The target is a putative bacterial methyltransferase, or possibly one domain of it, with the sequence: MPHSHDRQAGADNTYAAVFDAVRRIPAGRVTTYGRIARLIGRPRAARQVGYAMHRCPSGLPWHRVINAQGRISLPAASTAALAQRRRLEEEGVVFIGGKVDLDRFGWPDRD

The starting design is a 78-residue minibinder with the sequence: QEEEYSEEELEAVADVMGNIVGPDFARKMKEAIKDPRLRRRLQRAANENGDKMDEYFDGGIDPRRARRMRRAYMRAMR

Folding the sequences together gives this model.
């Protein structure tokens, strides 16, 4: 673990690591809070990823992050959930019964 | 390990609780975060309810457990 530079930056680096991972999600693909947590080396931090998403800078593709059941985590039929689904559908993601097939649309590949 | 929630993290928790309960709840929590005594109580509630928050992000939370979480935060804001 590199502690060489700035101990204070460690907590900020966690949010930065989440945002960097979100930037890399391709259009037409989705990922989950747990997959992001594993990508950044914190496999048990799914809720921390979710908290970071509520502070996500504008312009990041936060809409490509969904829960492990393949569903949008926001309340169904809410304005925000419908907007997220529409953005994903515009990118080619398919919902069947409110659920996305993570084998087909999940990122990163190679389960 | 238990984490010390920063004020920014507690505001994110408040936003999530607003999605679960309603936006007025988020506003109440954000006001409470400004008071150091209530903030410490909110931090404890967040640590004690991390499992329920993980459930929420894993695929949804059982309504009874969501109500228990809401009540814990309400008590913290007393």
């Amino acid at each position: 673990m590199p502690h060489s530079h700035d101990r204070q930056a460690g907590a900020d680096n966690t949010y930065a690591a989440v945002f960097d991972a979100v930037r890399r999600i391709p259009a037409g693909r989705v990922t989950t809070y747990g997959r992001i947590a594993r990508l950044i080396g914190r496999p048990r931090a799914a809720r921390q990823v979710g908290y970071a998403m509520h502070r996500c800078p504008s312009g990041l593709p936060w809409h490509r992050v969904i829960n492990a059941q393949g569903r949008i985590s926001l309340p169904a039929a809410s304005t925000a959930a419908l907007a997220q689904r529409r953005r994903l559908e515009e990118e080619g993601v398919v919902f069947i019964g409110g659920k996305v097939d993570l084998d087909r649309f999940g990122w990163p590949d190679r389960d | 390990q238990e984490e010390e929630y920063s004020e920014e993290e507690l505001e994110a928790v408040a936003d999530v609780m607003g999605n679960i309960v309603g936006p007025d709840f988020a506003r109440k929590m954000k006001e409470a975060i400004k008071d150091p005594r209530l903030r410490r109580r909110l931090q404890r509630a967040a640590n004690e309810n991390g499992d329920k928050m993980d459930e929420y992000f894993d695929g949804g939370i059982d309504p009874r457990r969501a109500r228990r979480m809401r009540r814990a935060y309400m008590r913290a804001m007393r």

The site centres on a target helix that presents R47, G50, Y51, H54 and R55. The starting binder meets it with its N-terminal loop, helix 1 and helix 3, and also reaches target Y33, Q48 and S73. All structures and binding outcomes described here are computed predictions, and none comes from an assay. Each mutant is made from the best design so far, called the parent, and is compared with it.

## Mutant 1: M53->F

Binder M53, in helix 3, lies against target R47 and Y51. Replacing it with phenylalanine is expected to hurt badly. The mutant cannot be placed reliably on the target, so its contacts are unknown. A rigid ring may not fit a space to which flexible methionine can adapt.

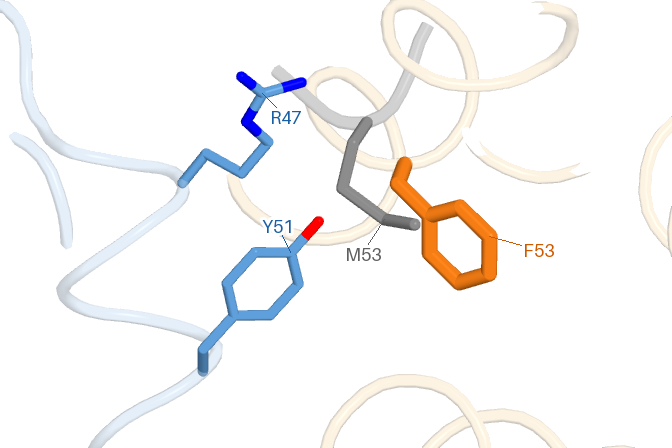
M53->F beside target R47 and Y51, with the old side chain in gray, the new one in orange and target residues in blue. Dashes in these pictures mark polar contacts in a single prediction; the text goes by what most predictions agree on, which may be fewer bonds.

## Mutant 2: L42->I

Binder L42, also in helix 3, makes no lasting contact with the target. Isoleucine is predicted to be helpful, and this mutant becomes the parent. I42 has no lasting target contact either, and binder E3 loses its hydrogen bond to target Q48. The contacts do not explain the gain.

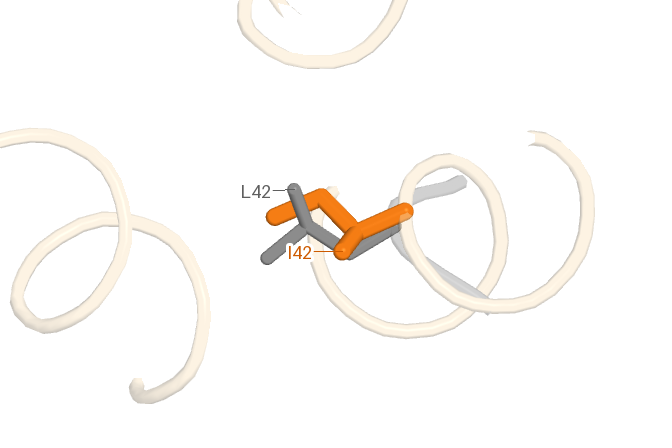
L42->I, with no target residue near enough to show.

## Mutant 3: Y5->D

In the binder's N-terminal loop, Y5 hydrogen-bonds to target R47 and rests on target Y51. The calculation strongly disfavors aspartate here and yields no dependable complex. Although a carboxylate could in principle pair with arginine, aspartate probably lacks the reach and the broad surface of tyrosine.

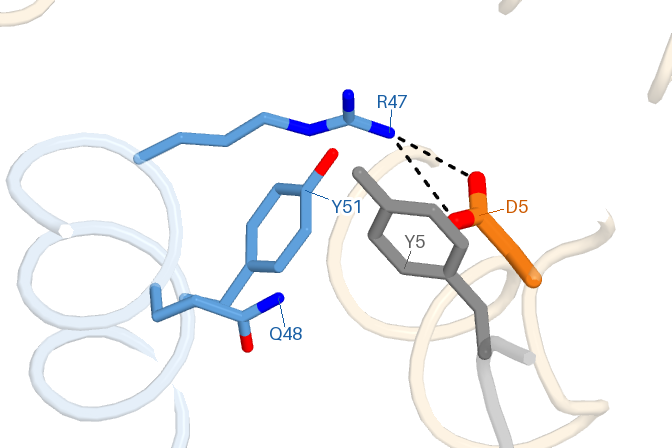
Y5->D near target R47, Q48 and Y51.

## Mutant 4: V16->Y

Binder V16, in helix 1, sits against target Y51 and H54. Tyrosine is expected to reduce affinity sharply. Y16 keeps both neighbours, touches target G50 and hydrogen-bonds to its backbone. Binder E3 also regains its bond to target Q48, and binder F57 reaches target A46. The added contacts may come at the cost of crowding a space suited to valine.

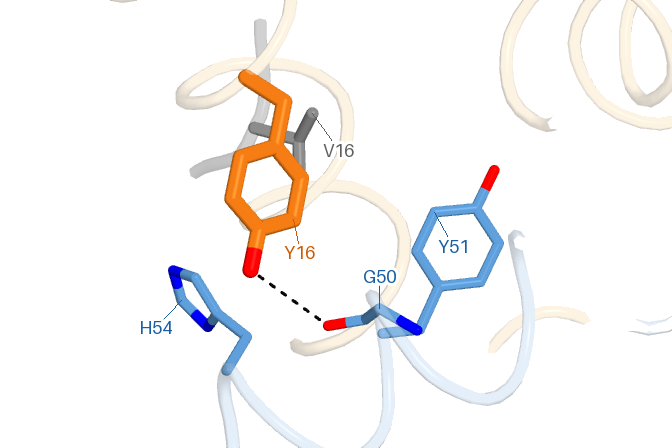
V16->Y with target G50, Y51 and H54.

## Mutant 5: Y5->K

Lysine replaces the binder tyrosine that engages target R47 and Y51. This substitution is predicted to be very harmful. K5 finds no stable partner, plausibly because it lacks a ring and brings positive charge near an arginine. The backbone of binder G50 gains a hydrogen bond to target R47, but binder D54 loses its bond to that arginine's backbone, and binder N19 leaves target P75.

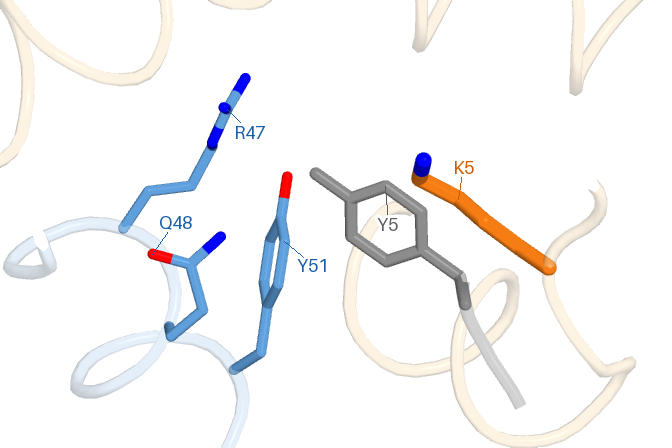
Y5->K alongside target R47, Q48 and Y51.

## Mutant 6: A12->M

Binder A12, in helix 1, touches target Y51. Methionine is expected to hurt. M12 spreads across target Y15, Y51 and R55, while binder Y5 loses its packing against Y51. The longer side chain may compete with the binder's own tyrosine for the same ring.

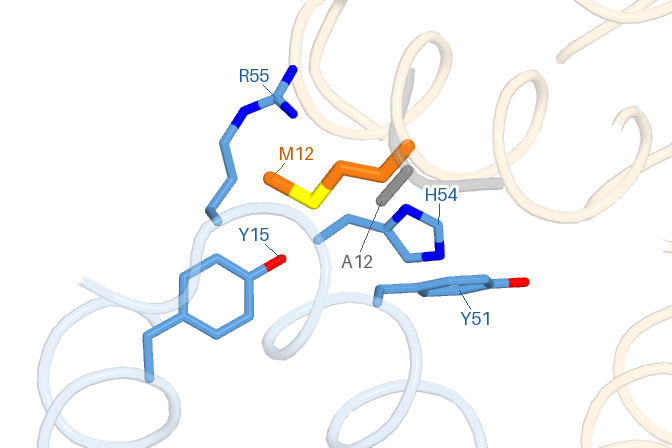
A12->M among target Y15, Y51, H54 and R55.

## Mutant 7: M53->Y, Y56->R, D58->I

All three substitutions fall in binder helix 3. M53 contacts target R47 and Y51, Y56 lies against target S73 and hydrogen-bonds to its backbone, and D58 grazes target N67, A68 and Q69. The combination is heavily disfavored by the calculation, and no reliable binding geometry emerges. An aromatic ring at position 53 echoes M53->F, but the effects cannot be separated.

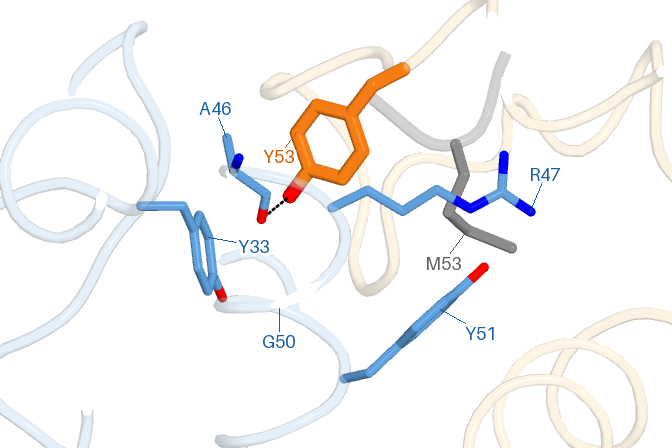
M53->Y with target Y33, R47 and Y51.

## Mutant 8: E8->T

Binder E8, in helix 1, leans on target R55. Threonine is predicted to be harmless but offers no clear gain, so the parent stays. T8 still touches R55, which binder A12 now reaches too. A negative charge at position 8 therefore appears dispensable, despite the neighbouring arginine.

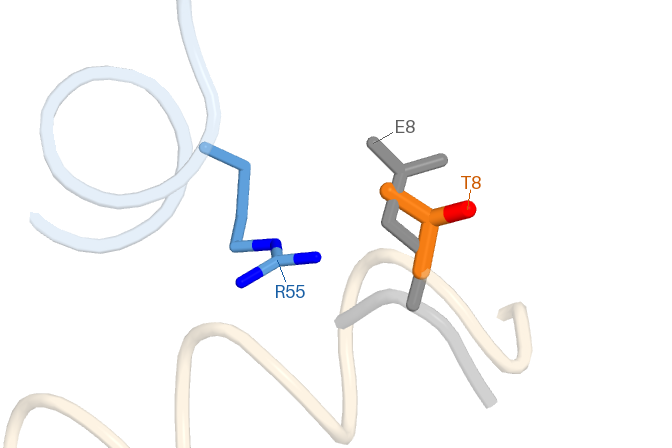
E8->T next to target R55.

## Mutant 9: Y5->R

Arginine takes the place of binder Y5, the loop's link to target R47 and Y51. It is expected to reduce affinity greatly. R5 lies against target G10 and A11 instead. Binder E9 picks up target Y51 and the binder G50 backbone bonds to target R47, while binder N19 loses target P75. With aspartate, lysine and arginine all disfavored, the position seems to need the ring packing and uncharged hydrogen bonding of tyrosine.

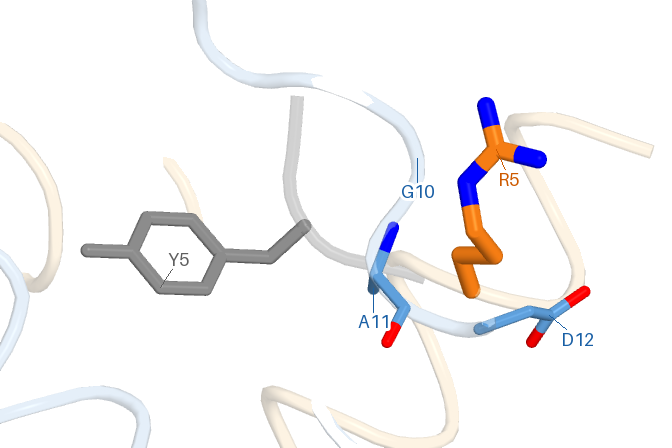
Y5->R near target G10, A11 and D12, with the old binder laid onto the new pose.

## Mutant 10: V13->F, V16->L, F57->D

In binder helix 1, V13 touches target Y51, and V16 touches target Y51 and H54. Binder F57, in helix 3, covers target Y33, R47 and G50. Together the substitutions are predicted to be severely harmful, leaving no trustworthy model of the complex. Enlarging both valines and putting a charge in place of a nonpolar ring could each disrupt the packing.

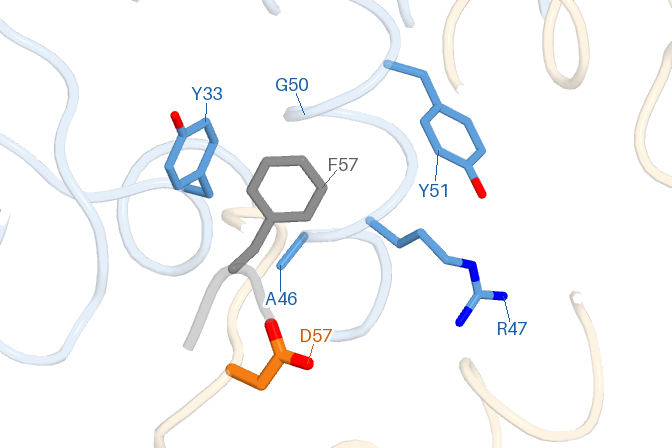
F57->D facing target Y33, R47, G50 and Y51.

## Mutant 11: E8->Q, D58->E, G59->N

Binder E8 contacts target R55. In binder helix 3, D58 only brushes target N67, A68 and Q69, and G59 likewise skims N67 and Q69. This set is expected to enhance affinity, and all three substitutions pass into the parent.

Q8 hydrogen-bonds through its backbone to target R55. E58 meets target A46 and forms a backbone-to-backbone hydrogen bond with target A68, while N59 rests on target Q69 and hydrogen-bonds to it. Binder F57 also gains target A46. Closer engagement of the target loop is a plausible reason, although no substitution is tested alone.

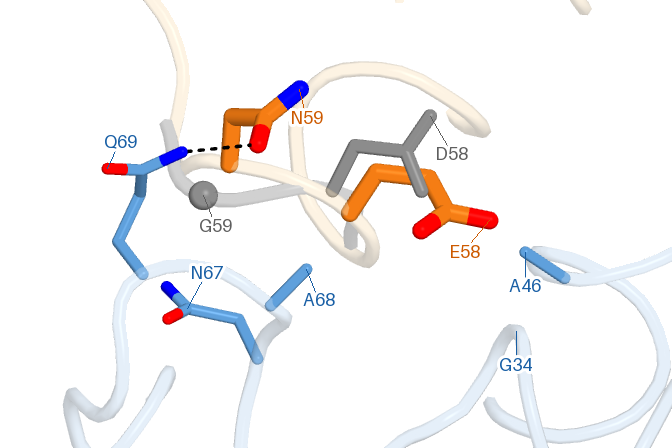
D58->E and G59->N with target A46, N67, A68 and Q69.

## Mutant 12: A12->G, V16->N, Y56->E

Binder A12 and V16 both touch target Y51, V16 also meets target H54, and binder Y56 contacts target S73 and bonds to its backbone. The calculation strongly disfavors this mutant, whose position on the target is uncertain. Glycine and asparagine may weaken helix 1 and remove nonpolar surface, and glutamate discards a ring, but the loss cannot be assigned to any one of them.

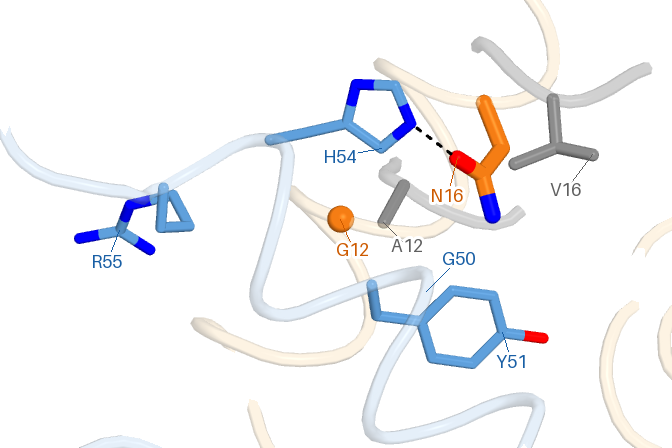
V16->N and A12->G beside target G50, Y51, H54 and R55.

## Mutant 13: V16->L

Leucine alone now replaces binder V16, which sits on target Y51 and H54. Though conservative, the substitution is expected to hurt considerably. L16 keeps both contacts, and binder E58 gains a hydrogen bond to the backbone of target G34, so the contacts offer no clear cause. Taken with V16->Y, the result suggests that the site suits valine's compact shape better than a larger one.

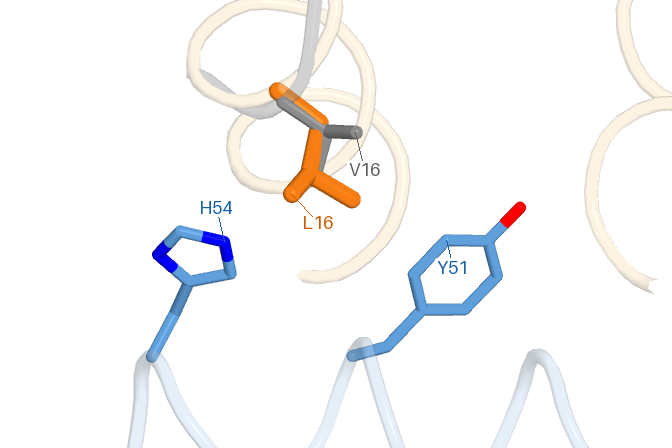
V16->L against target Y51 and H54.

## Mutant 14: E9->T

Binder E9, in helix 1, rests against target Y15. Threonine is favored by the calculation and is carried forward in the new parent. T9 hydrogen-bonds to Y15 and touches target Y51. Its hydroxyl and methyl groups probably let one short side chain serve both tyrosines.

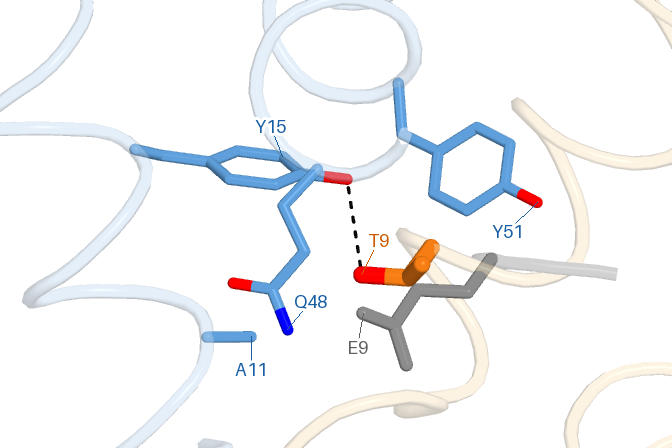
E9->T with target A11, Y15, Q48 and Y51.

## Mutant 15: G50->L, D54->E, F57->L

In helix 3, binder G50 makes only marginal contact with target R47. Binder D54 lies against that arginine, forms a salt bridge with it and hydrogen-bonds to the backbone of target A46 and R47. Binder F57 spans target Y33, A46, R47, G50 and Y51. The three substitutions are predicted to be very harmful, and no credible bound arrangement results. Added bulk, a shifted carboxylate and the missing ring are all possible causes.

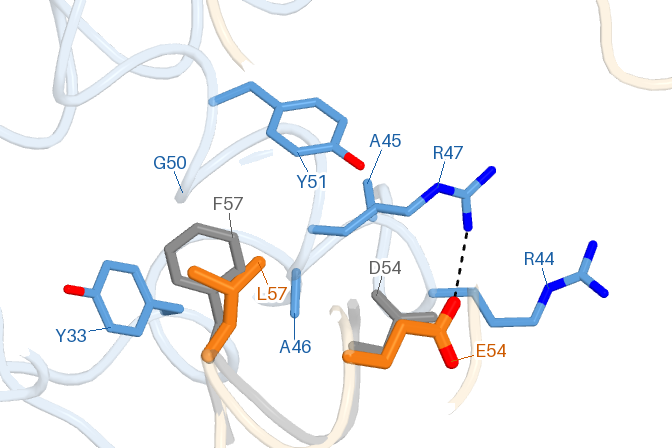
F57->L and D54->E near target Y33, A46, R47, G50 and Y51.

## Mutant 16: E3->F, E7->H, D15->S

Binder E3, in the loop, touches target G10. In helix 1, binder E7 has no persistent partner and binder D15 contacts target H54. The set is expected neither to help nor to hurt, and is not kept. F3 lies against target Q48, S15 retains H54, and binder A12 trades target R55 for H54. These acidic side chains seem nonessential, although opposing effects could cancel.

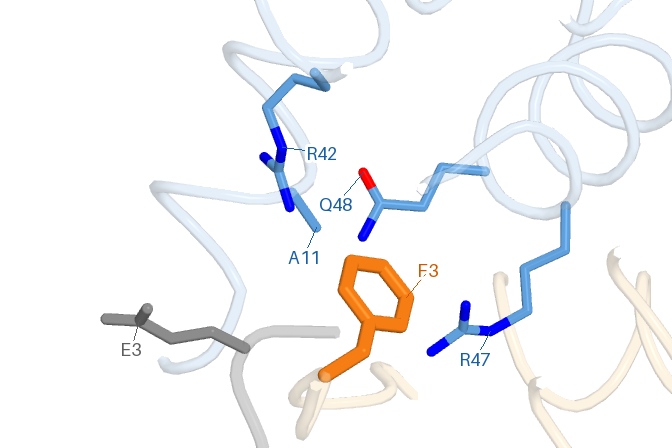
E3->F near target A11, R47 and Q48, with the old binder laid onto the new pose.

## Mutant 17: Q8->D

In the parent, binder Q8 lies against target R55. Aspartate is predicted to be roughly neutral, and glutamine stays. D8 makes only glancing contact with target Y15 and R55, which again suggests that this side chain contributes little.

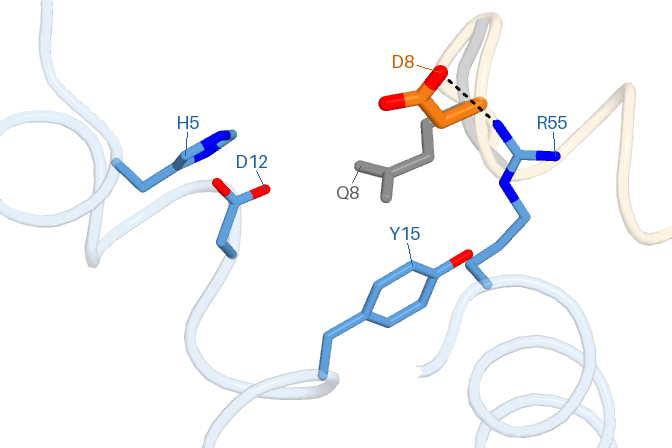
Q8->D with target H5, D12, Y15 and R55.

## The resulting design

The best design is mutant 14, which carries E8->Q, E9->T, L42->I, D58->E and G59->N. The calculation favors it over the starting design by a wide margin and models its interface with confidence.

Its sequence is: QEEEYSEQTLEAVADVMGNIVGPDFARKMKEAIKDPRLRRRIQRAANENGDKMDEYFENGIDPRRARRMRRAYMRAMR

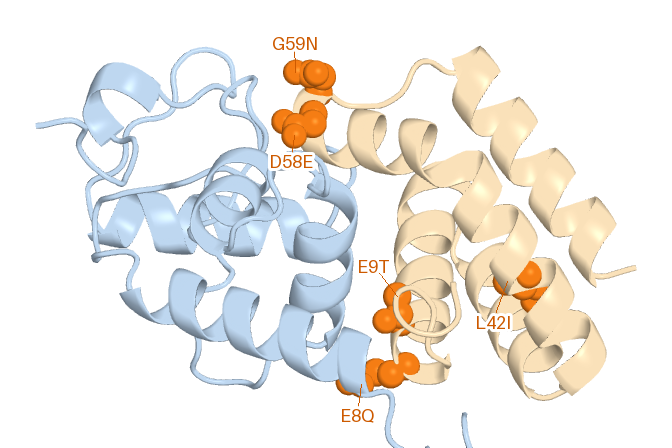
The whole final complex, with the target in pale blue, the binder in pale orange and side chains that differ from the start as orange spheres.

## What the target wants from a binder

The predictions favor a binder that closely surrounds target Y51 and R47. Binder Y5 engages both, and tyrosine is preferred there over every charged residue tried. Along helix 1, compact side chains suit the Y51 ring: threonine at 9, which also bonds to target Y15, alanine at 12, and valine at 13 and 16. From helix 3, the favored design supplies a flexible methionine at 53, an aspartate at 54 to pair with target R47, and a broad aromatic ring at 57. The case for positions 13, 54 and 57 rests on their contacts and on combined substitutions only.

At the edge of the site, the favored design hydrogen-bonds to target S73, A68 and Q69 through binder Y56, E58 and N59, respectively. Isoleucine is preferred to leucine at binder position 42 for reasons the contacts do not show. Position 8 tolerates several polar side chains, and positions 3, 7 and 15 tolerate the joint change tried.

The predictions argue against a charge at binder position 5, larger side chains at 12 or 16, and an aromatic ring at 53. Near target Y51, a close fit appears to matter more than the extra contacts a bulkier residue can make.